Shaping an antibody Fv against a class III-fold aminotransferase

The surface this antibody covers is formed by two helices and the strands and loops beside them. It combines nonpolar side chains and accessible backbone with several charged residues. It belongs to a bacterial pyridoxal phosphate-dependent enzyme of the aminotransferase class III fold, and the sequence may represent a single domain.

Target: PGTHGSTFGGNPLAIAISTAALDVLKDEQLVERSERLGSFLLKALLQLKHPSIKEIRGSGLFIGIELNTDAAPFVDQLIQRGILCKDTHRTIIRLSPPLVIDKEEINQIVAAFQDVFKN

Starting Fv: VH: EVQLVESGGGVVQPGGSLRLSCAASGFTFSDYEMHWVRQAPGKGLEWVSVITFNGRLKYYADSVKGRFSISRDDSKNSLYLQMNSLRTEDTALYYCAKGLTSVGSGMIPTLGAMAVWGQGTTVTVSS VL: QSVLTQPPSASGTPGQRVTISCSGSSSNIGGYYVNWYQQLPGTAPKLLIYSNSKRPSGVPDRFSGSKSGTSASLAISGLQSEDEADYYCAALDSNGRTVFGGGTKLTVL

Co-folded model of the target and the binder:
Amino acid sequence: PGTHGSTFGGNPLAIAISTAALDVLKDEQLVERSERLGSFLLKALLQLKHPSIKEIRGSGLFIGIELNTDAAPFVDQLIQRGILCKDTHRTIIRLSPPLVIDKEEINQIVAAFQDVFKN
Amino acid sequence: EVQLVESGGGVVQPGGSLRLSCAASGFTFSDYEMHWVRQAPGKGLEWVSVITFNGRLKYYADSVKGRFSISRDDSKNSLYLQMNSLRTEDTALYYCAKGLTSVGSGMIPTLGAMAVWGQGTTVTVSS
Amino acid sequence: QSVLTQPPSASGTPGQRVTISCSGSSSNIGGYYVNWYQQLPGTAPKLLIYSNSKRPSGVPDRFSGSKSGTSASLAISGLQSEDEADYYCAALDSNGRTVFGGGTKLTVL
Repeated sequence: PGTHGSTFGGNPLAIAISTAALDVLKDEQLVERSERLGSFLLKALLQLKHPSIKEIRGSGLFIGIELNTDAAPFVDQLIQRGILCKDTHRTIIRLSPPLVIDKEEINQIVAAFQDVFKN
Repeated sequence: EVQLVESGGGVVQPGGSLRLSCAASGFTFSDYEMHWVRQAPGKGLEWVSVITFNGRLKYYADSVKGRFSISRDDSKNSLYLQMNSLRTEDTALYYCAKGLTSVGSGMIPTLGAMAVWGQGTTVTVSS
Repeated sequence: QSVLTQPPSASGTPGQRVTISCSGSSSNIGGYYVNWYQQLPGTAPKLLIYSNSKRPSGVPDRFSGSKSGTSASLAISGLQSEDEADYYCAALDSNGRTVFGGGTKLTVL
């Protein structure tokens, strides 16, 4: 009892089984976490109250922000703040959250949008 | 396989001009920022310039600002550096480099991170 | 003159841990991510560490990066002869430019 090291088990088979179970749980937790963070991002962006915003839509991993005006100046301001997004169809900002995005990165995206889209 | 192949280097006199090219393949060129970095013989790395994926934002080192112009042609998967008013201190091996994060992936950008480098093209400025 | 300060050289014996420091200011390392590049003799640089501490695919976990305040550090544990190279730190600055350190020549004794 207690002679085994930091990973808390010396049995190679028990370690192998534990590692496999952890990998499966990790994959499932990553997918669920990513969906939760993606939903948080969309919800936060829906709170923006800027006169240039016509509509905000989400579809799977993609978020589209349609403006009443050209998107390029807003995209360029977002890029300057470290947010990689595209303008498409002249008036749409497209944002595709990465699969491995973490909470701090989501908060940075939200903060940048809030700053660029101040009323 | 991502490849970057620089060309256009050569020997010029001070005050001359050269245009460097970087041919890119193996990735969606229009999704990435692109850089020029130079290395004088026996010296360290000196960043020269960057152009964003959409081509609208361009930045230059103070040492080249006003003399060098970066551009990209996404239809040809090519990056360019127009170098004017060349000086002897511009003598170096010039690398092009591809940014790390694709805009298409939506990842938070790691601006300044240069994931893939070419082999470089040599520019010699001497009389 | 490089904007970021690195020691010009470092050395260690195989199996040792070596650290390479990189010192900047609030206008670069203090506010922005640090990247590290390895340059083997006669070759182009290779991205070794990005975003302060992350490793690209294919970079062994014995390479690690960290950042504290206006300084960054690259650590190489389990030093091997193939680690003999020049190492450069880099960061964005507040003007949207990339600044490099002067490079550190690592010798494996």

Every structure and outcome here reflects a computational view of the interface, and none is a laboratory measurement. The prefixes H: and L: mark the antibody's heavy and light chains, and unprefixed residues belong to the target. Numbering is sequential along each chain and follows no antibody convention.

Initially, H:Phe53 and H:Leu57 in CDR-H2 cover Ile79, while CDR-H3 gathers around Leu84. H:Asp31 forms a salt bridge with Lys86, and H:Arg56 pairs with Asp76 and Asp87. Each mutant is built from and compared with the baseline, the best design so far.

The first mutant is H:N54D/H:G106T. H:Asn54 hydrogen-bonds to Asp76, and H:Gly106 grazes Leu84 and Ser96 through Pro98. The model suggests that these swaps leave affinity far lower than before. No reliable pose emerges, but aspartate may repel Asp76, and threonine may crowd a turn that suits glycine.

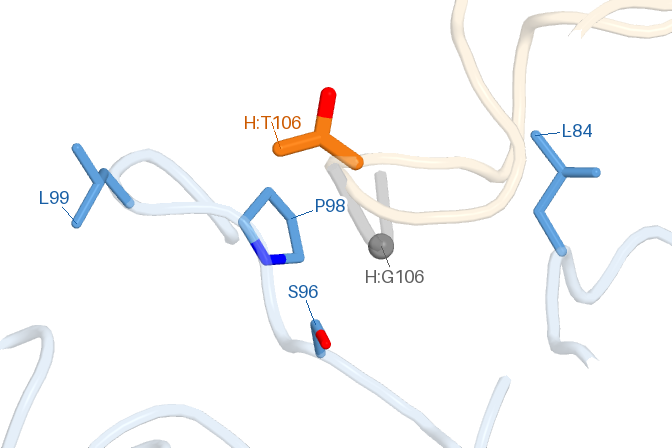
H:G106T is shown near Leu84, Ser96 and Pro98, with the old residue gray, the new one orange and the target's residues blue. Dashes in these pictures mark polar contacts in a single prediction; the text counts only contacts that most of the models share.

In H:Y59H/H:V103R, the original tyrosine brushes Gln80, and the valine rests against Leu84, Cys85 and Lys86. Judged against the baseline, the pair confers greatly diminished predicted binding. The model cannot place this mutant with confidence. Arginine plausibly fits poorly, bringing bulk and positive charge next to Lys86.

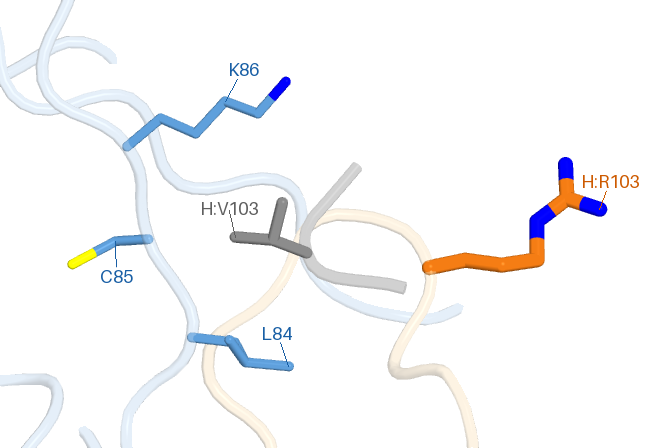
H:V103R is shown with Leu84, Cys85 and Lys86.

H:F53H/H:R56I replaces a ring lying on Ile79, Leu84 and Lys86, together with the arginine that bridges Asp76 and Asp87. This probably impairs binding severely. The pose is uncertain, but isoleucine cannot form salt bridges, and histidine offers the nonpolar patch a smaller, more polar ring.

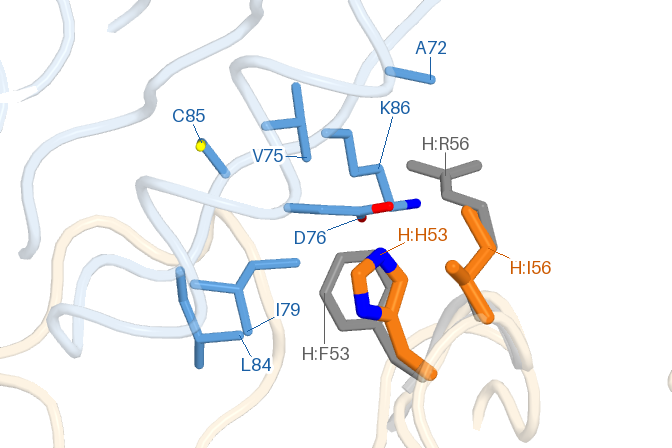
H:F53H/H:R56I is shown with Ala72, Asp76, Ile79, Leu84 and Lys86.

L:Y32R/L:Y33F alters CDR-L1, where L:Tyr32 has no lasting contact and L:Tyr33 only skims Gln108. Computationally, this mutant binds favorably compared with the baseline, and both swaps are carried forward. L:Arg32 hydrogen-bonds to the Gln80 backbone and leans on Arg81, while L:Phe33 lies against Glu104, Glu105 and Gln108. Losing the hydroxyl may let the ring settle closer to the target. L:Ser51 and L:Lys54 also gain hydrogen bonds, although H:Asn54 loses its bond to Asp76, so the benefit seems to come from broader light-chain engagement.

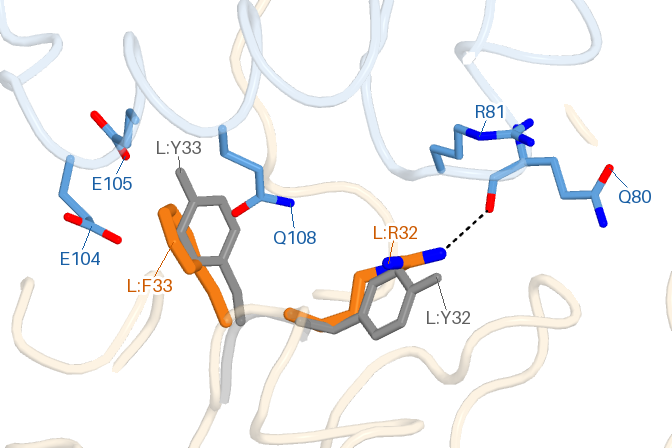
L:Y32R/L:Y33F is shown with Gln80, Arg81, Glu104, Glu105 and Gln108.

In H:T52G/H:V103P, the threonine lightly touches Ile79, and the valine covers Leu84 and Lys86. The double swap is predicted to compromise affinity badly. Glycine makes no steady contact, while proline keeps the valine's partners. These contacts do not explain so large a loss, though both swaps could alter loop conformation.

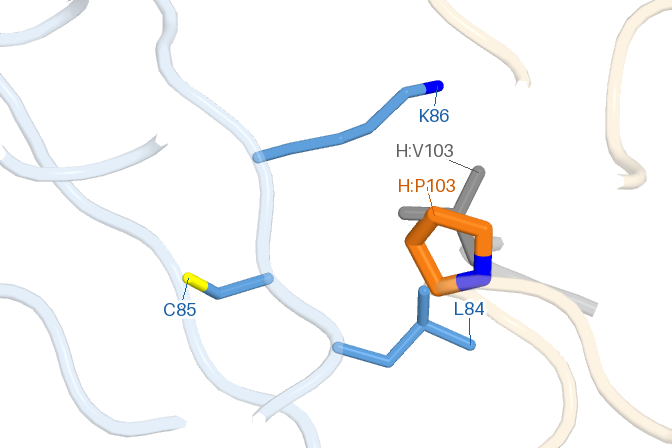
H:V103P is shown with Leu84, Cys85 and Lys86.

H:F53L/H:T101S/H:M107D changes three residues that touch Leu84. H:Phe53 also covers Ile79, and H:Met107 now reaches Cys85, Leu95 and Ser96, with a backbone hydrogen bond to the last. This mutant is expected to be much the weaker binder. All three replacements make only glancing contact, and H:Val103 loses Leu84. Smaller side chains likely leave the patch underpacked, and aspartate is costly to bury.

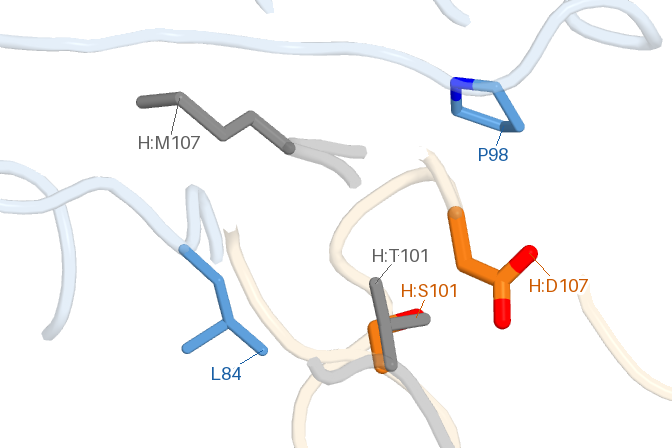
H:T101S/H:M107D is shown with Leu84 and Pro98.

H:R56H/L:K54N exchanges two basic residues. H:Arg56 pairs with Asp76 and Asp87, while L:Lys54 pairs with Asp102 and Glu105 and hydrogen-bonds to the Val100 backbone. The model puts affinity far below the baseline's and finds no dependable pose. Shorter, largely neutral side chains presumably cannot satisfy these two acidic patches.

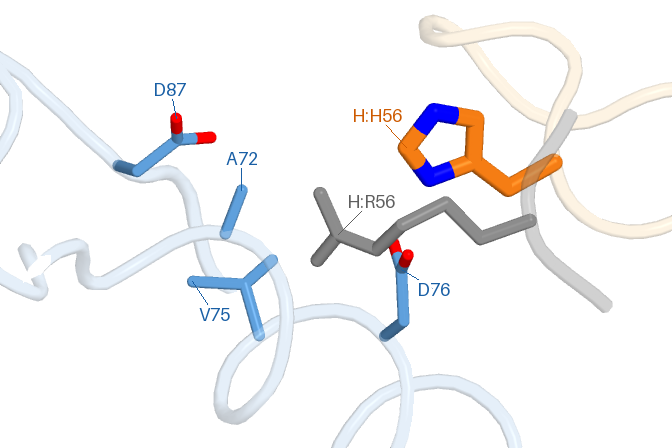
H:R56H is shown with Ala72, Val75, Asp76 and Asp87.

H:S102A/L:F33Y trims a serine that grazes Leu84 and restores tyrosine where phenylalanine meets Glu104, Glu105 and Gln108. Against the baseline, it confers diminished modelled binding. Alanine has no stable contact, tyrosine again only skims Gln108, and H:Phe53 and H:Val103 lose Leu84. This fits a preference for phenylalanine at L:33, although neither swap is tested alone.

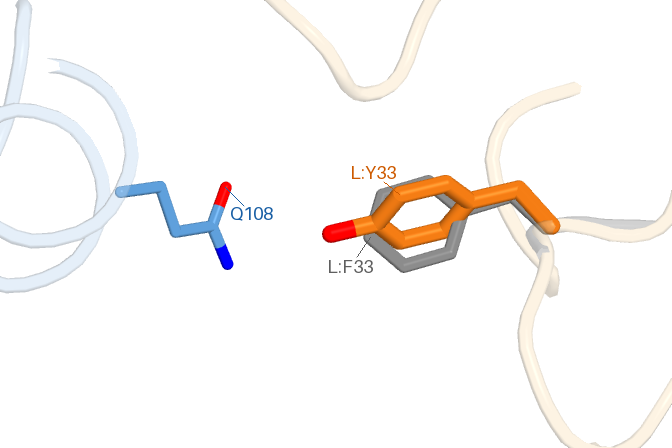
L:F33Y is shown with Gln108.

In H:S102T/H:I108N, the serine again brushes Leu84, and the isoleucine sits on Pro98. The pair probably impairs binding. Threonine remains peripheral, while asparagine lies against Leu84 and hydrogen-bonds to its backbone. H:Pro109 loses Ile109. The new bond may not repay the lost nonpolar packing and the cost of stripping water from an amide.

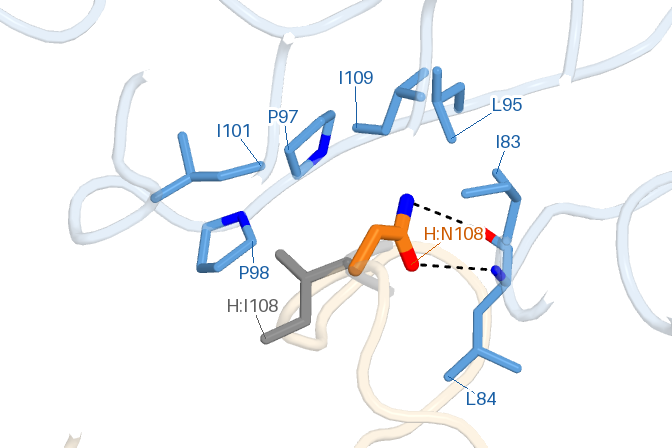
H:I108N is shown with Leu84, Pro98 and Ile109.

H:L57Y/H:M107W/L:R32E replaces the leucine on Asp76 and Ile79, the methionine among Leu84, Cys85, Leu95 and Ser96, and the arginine bonded to the Gln80 backbone. Computationally, the mutant binds very unfavorably compared with the baseline. Without a trustworthy pose, the cause is unclear. The large rings may crowd the interface, and glutamate cannot donate arginine's hydrogen bond.

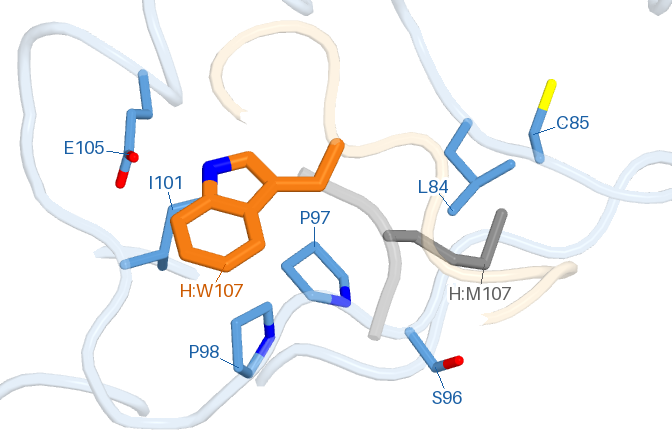
H:M107W is shown with Leu84, Cys85, Ser96 and Pro98.

H:V103L/H:P109V lengthens the side chain on Leu84 and Lys86 and replaces the proline on Glu105 and Ile109. The swaps are predicted to compromise affinity. Leucine only grazes its partners, and H:Val109 retains Ile109 but not Glu105. As with arginine and proline, the result hints that H:103 needs valine's particular shape, though each swap has a companion.

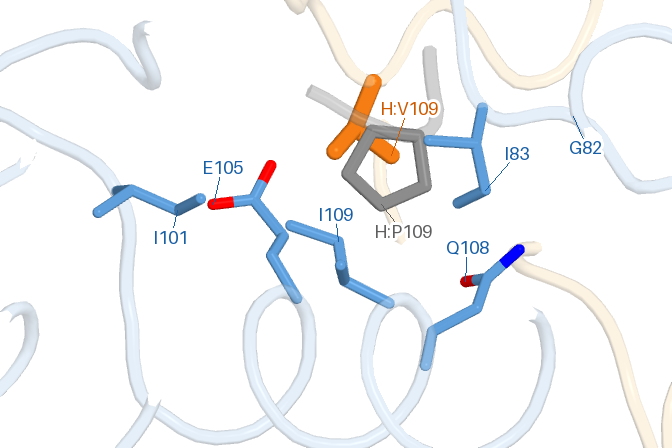
H:P109V is shown with Gly82, Ile83, Glu105 and Ile109.

In H:F53Y/H:P109A/L:G96L, the phenylalanine covers Ile79 and Leu84, the proline meets Glu105 and Ile109, and the glycine just reaches Gln80. The model suggests that these swaps leave affinity higher than before, and all three enter the baseline. H:Tyr53 hydrogen-bonds to the Cys85 backbone and rests on Cys85 and Lys86. H:Ala109 bonds backbone to backbone with Leu84, and L:Leu96 lies against Gln80. H:Gly104 and H:Gly106 gain backbone hydrogen bonds to Lys86 and Ser96, respectively. Alanine has the backbone NH that proline lacks, which may help CDR-H3 pair with the target's main chain. Tyrosine's hydroxyl and leucine's added surface could matter as much.

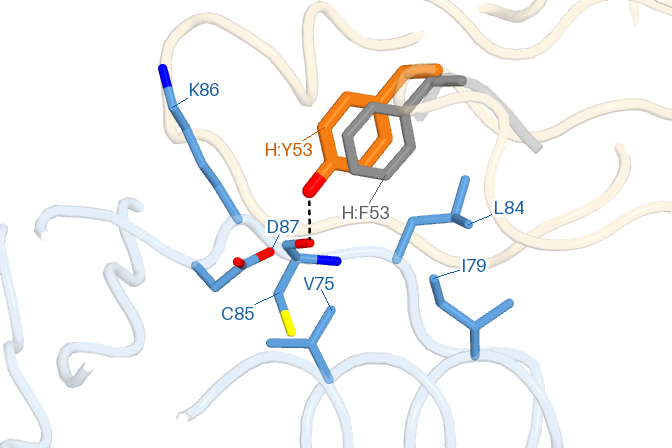
H:F53Y is shown with Ile79, Leu84, Cys85 and Lys86.

H:E33L/H:M107V/L:L92V changes a glutamate on Leu84, the methionine now on Pro98, and a leucine with no persistent target contact. Relative to the new baseline, it confers diminished predicted binding. The pose shifts, and H:Val107 keeps Pro98, but H:Leu33 only skims Leu84 and H:Val103 loses it. Poorer coverage of Leu84 may be responsible. L:Val92 stays off the target, so any effect it has is likely indirect.

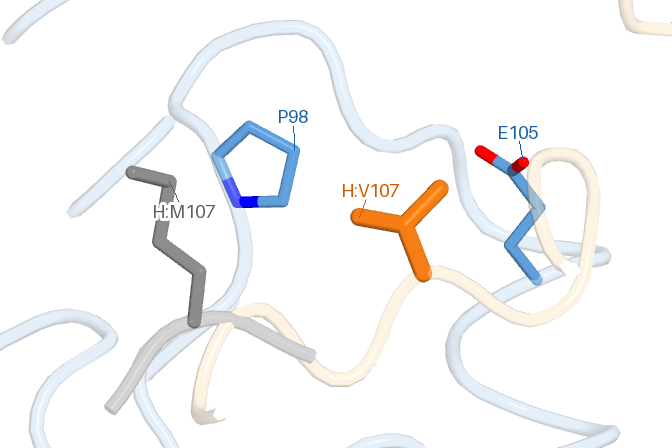
H:M107V is shown with Pro98 and Glu105.

H:S102G/H:M107V/L:L92V combines the same two valines with a glycine. Of the old residues, only the methionine holds a steady contact, with Pro98. The combination probably weakens binding. H:Val107 merely brushes Leu84, Cys85 and Ser96, and the other two remain disengaged. Neighboring H:Ile108 loses Cys85 and its backbone bond to Ser96, suggesting a less well seated loop.

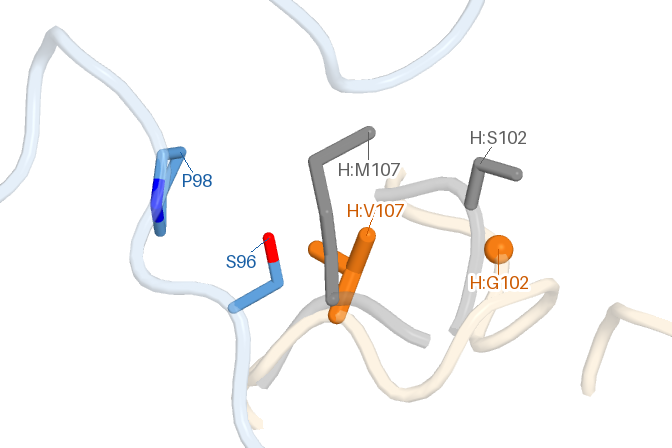
H:S102G/H:M107V is shown with Ser96 and Pro98.

In H:L57Y/H:M107L/H:L111H, H:Leu57 covers Asp76 and Ile79, H:Met107 touches Pro98, and H:Leu111 lies on Gly82 and Leu84 with a backbone bond to Gly82. Computationally, this mutant binds unfavorably compared with the baseline. Tyrosine gains a hydrogen bond to Gln80 and histidine one to Glu105, but H:Leu107 makes only light contact. The losses, including the Gly82 bond and the salt bridge from H:Arg56 to Asp87, appear to outweigh the gains.

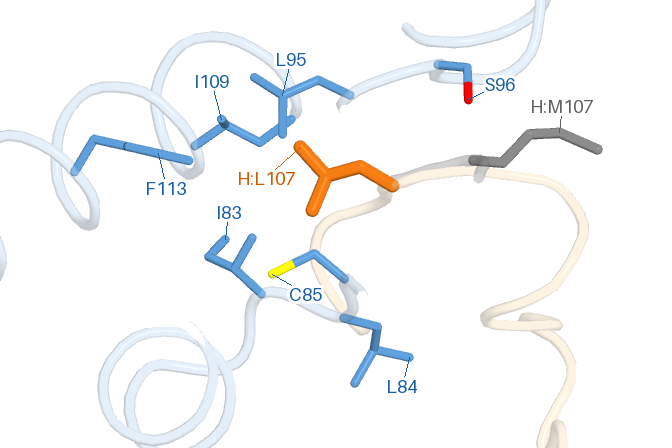
H:M107L is shown with Leu84, Leu95, Ser96 and Ile109.

H:S102G/H:M107V/H:T110D replaces the disengaged serine, the methionine on Pro98, and a threonine that grazes Gly82 and Ile83. These swaps are predicted to boost affinity, and all are kept. In a shifted pose, H:Val107 nestles against Leu95, Pro97 and Ile109 and bonds backbone to backbone with Leu84. H:Asp31 gains a salt bridge to Lys86, and H:Tyr53 covers Ile79 and Leu84. H:Gly102 only brushes Leu84, and H:Asp110 has no steady partner. The same glycine and valine fare poorly alongside L:L92V, so the difference lies in adding H:Asp110, keeping L:Leu92, or both, perhaps through their effect on loop shape.

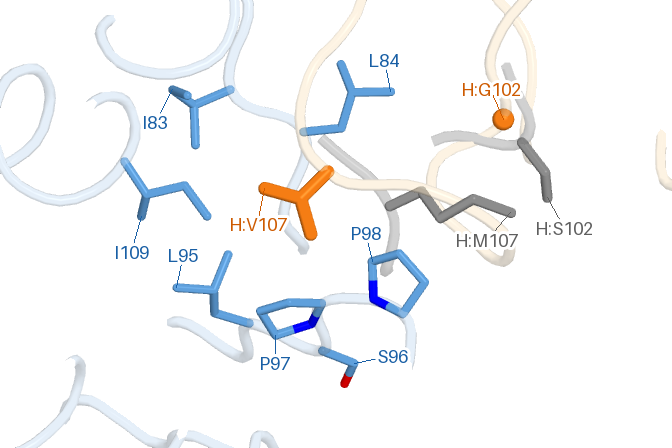
H:S102G/H:M107V is shown with Leu84, Leu95, Pro97 and Ile109.

This mutant is the best design overall, with a confidently modelled interface and far better predicted binding than the start. It carries H:F53Y/H:S102G/H:M107V/H:P109A/H:T110D and L:Y32R/L:Y33F/L:G96L.

Final Fv: VH: EVQLVESGGGVVQPGGSLRLSCAASGFTFSDYEMHWVRQAPGKGLEWVSVITYNGRLKYYADSVKGRFSISRDDSKNSLYLQMNSLRTEDTALYYCAKGLTGVGSGVIADLGAMAVWGQGTTVTVSS VL: QSVLTQPPSASGTPGQRVTISCSGSSSNIGGRFVNWYQQLPGTAPKLLIYSNSKRPSGVPDRFSGSKSGTSASLAISGLQSEDEADYYCAALDSNLRTVFGGGTKLTVL

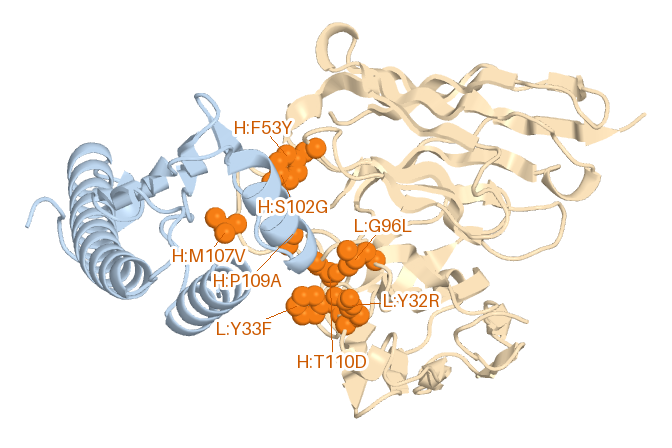
The final complex is shown with the target pale blue, the binder pale orange and the side chains that differ from the start as orange spheres.

The predictions favor close nonpolar packing around Ile79 and Leu84, supported by hydrogen bonds to the target's backbone. Tyrosine at H:53 supplies both, with leucine at H:57, threonine at H:101 and valine at H:103 completing the cover. In a suitable loop context, valine at H:107 and alanine at H:109 pair with the main chain at Leu84 and Gly82, while H:Ile108 covers Ile109 and H:Leu111 covers Gly82. Around this center, the model favors arginine at H:56 for Asp76 and Asp87, a neutral amide at H:54 for Asp76, and aspartate at H:31 for Lys86. H:Tyr59 and L:Leu96 hold Gln80. L:Arg32 and L:Phe33 are favored when introduced, though neither is a main contact in the final pose.

The predictions disfavor mutants that remove the basic residues facing acidic patches, replace H:Val103, put charge or a bulky ring at H:107, or make H:108 or H:111 polar. Because every mutant combines swaps, these preferences are inferences that depend on the surrounding loop.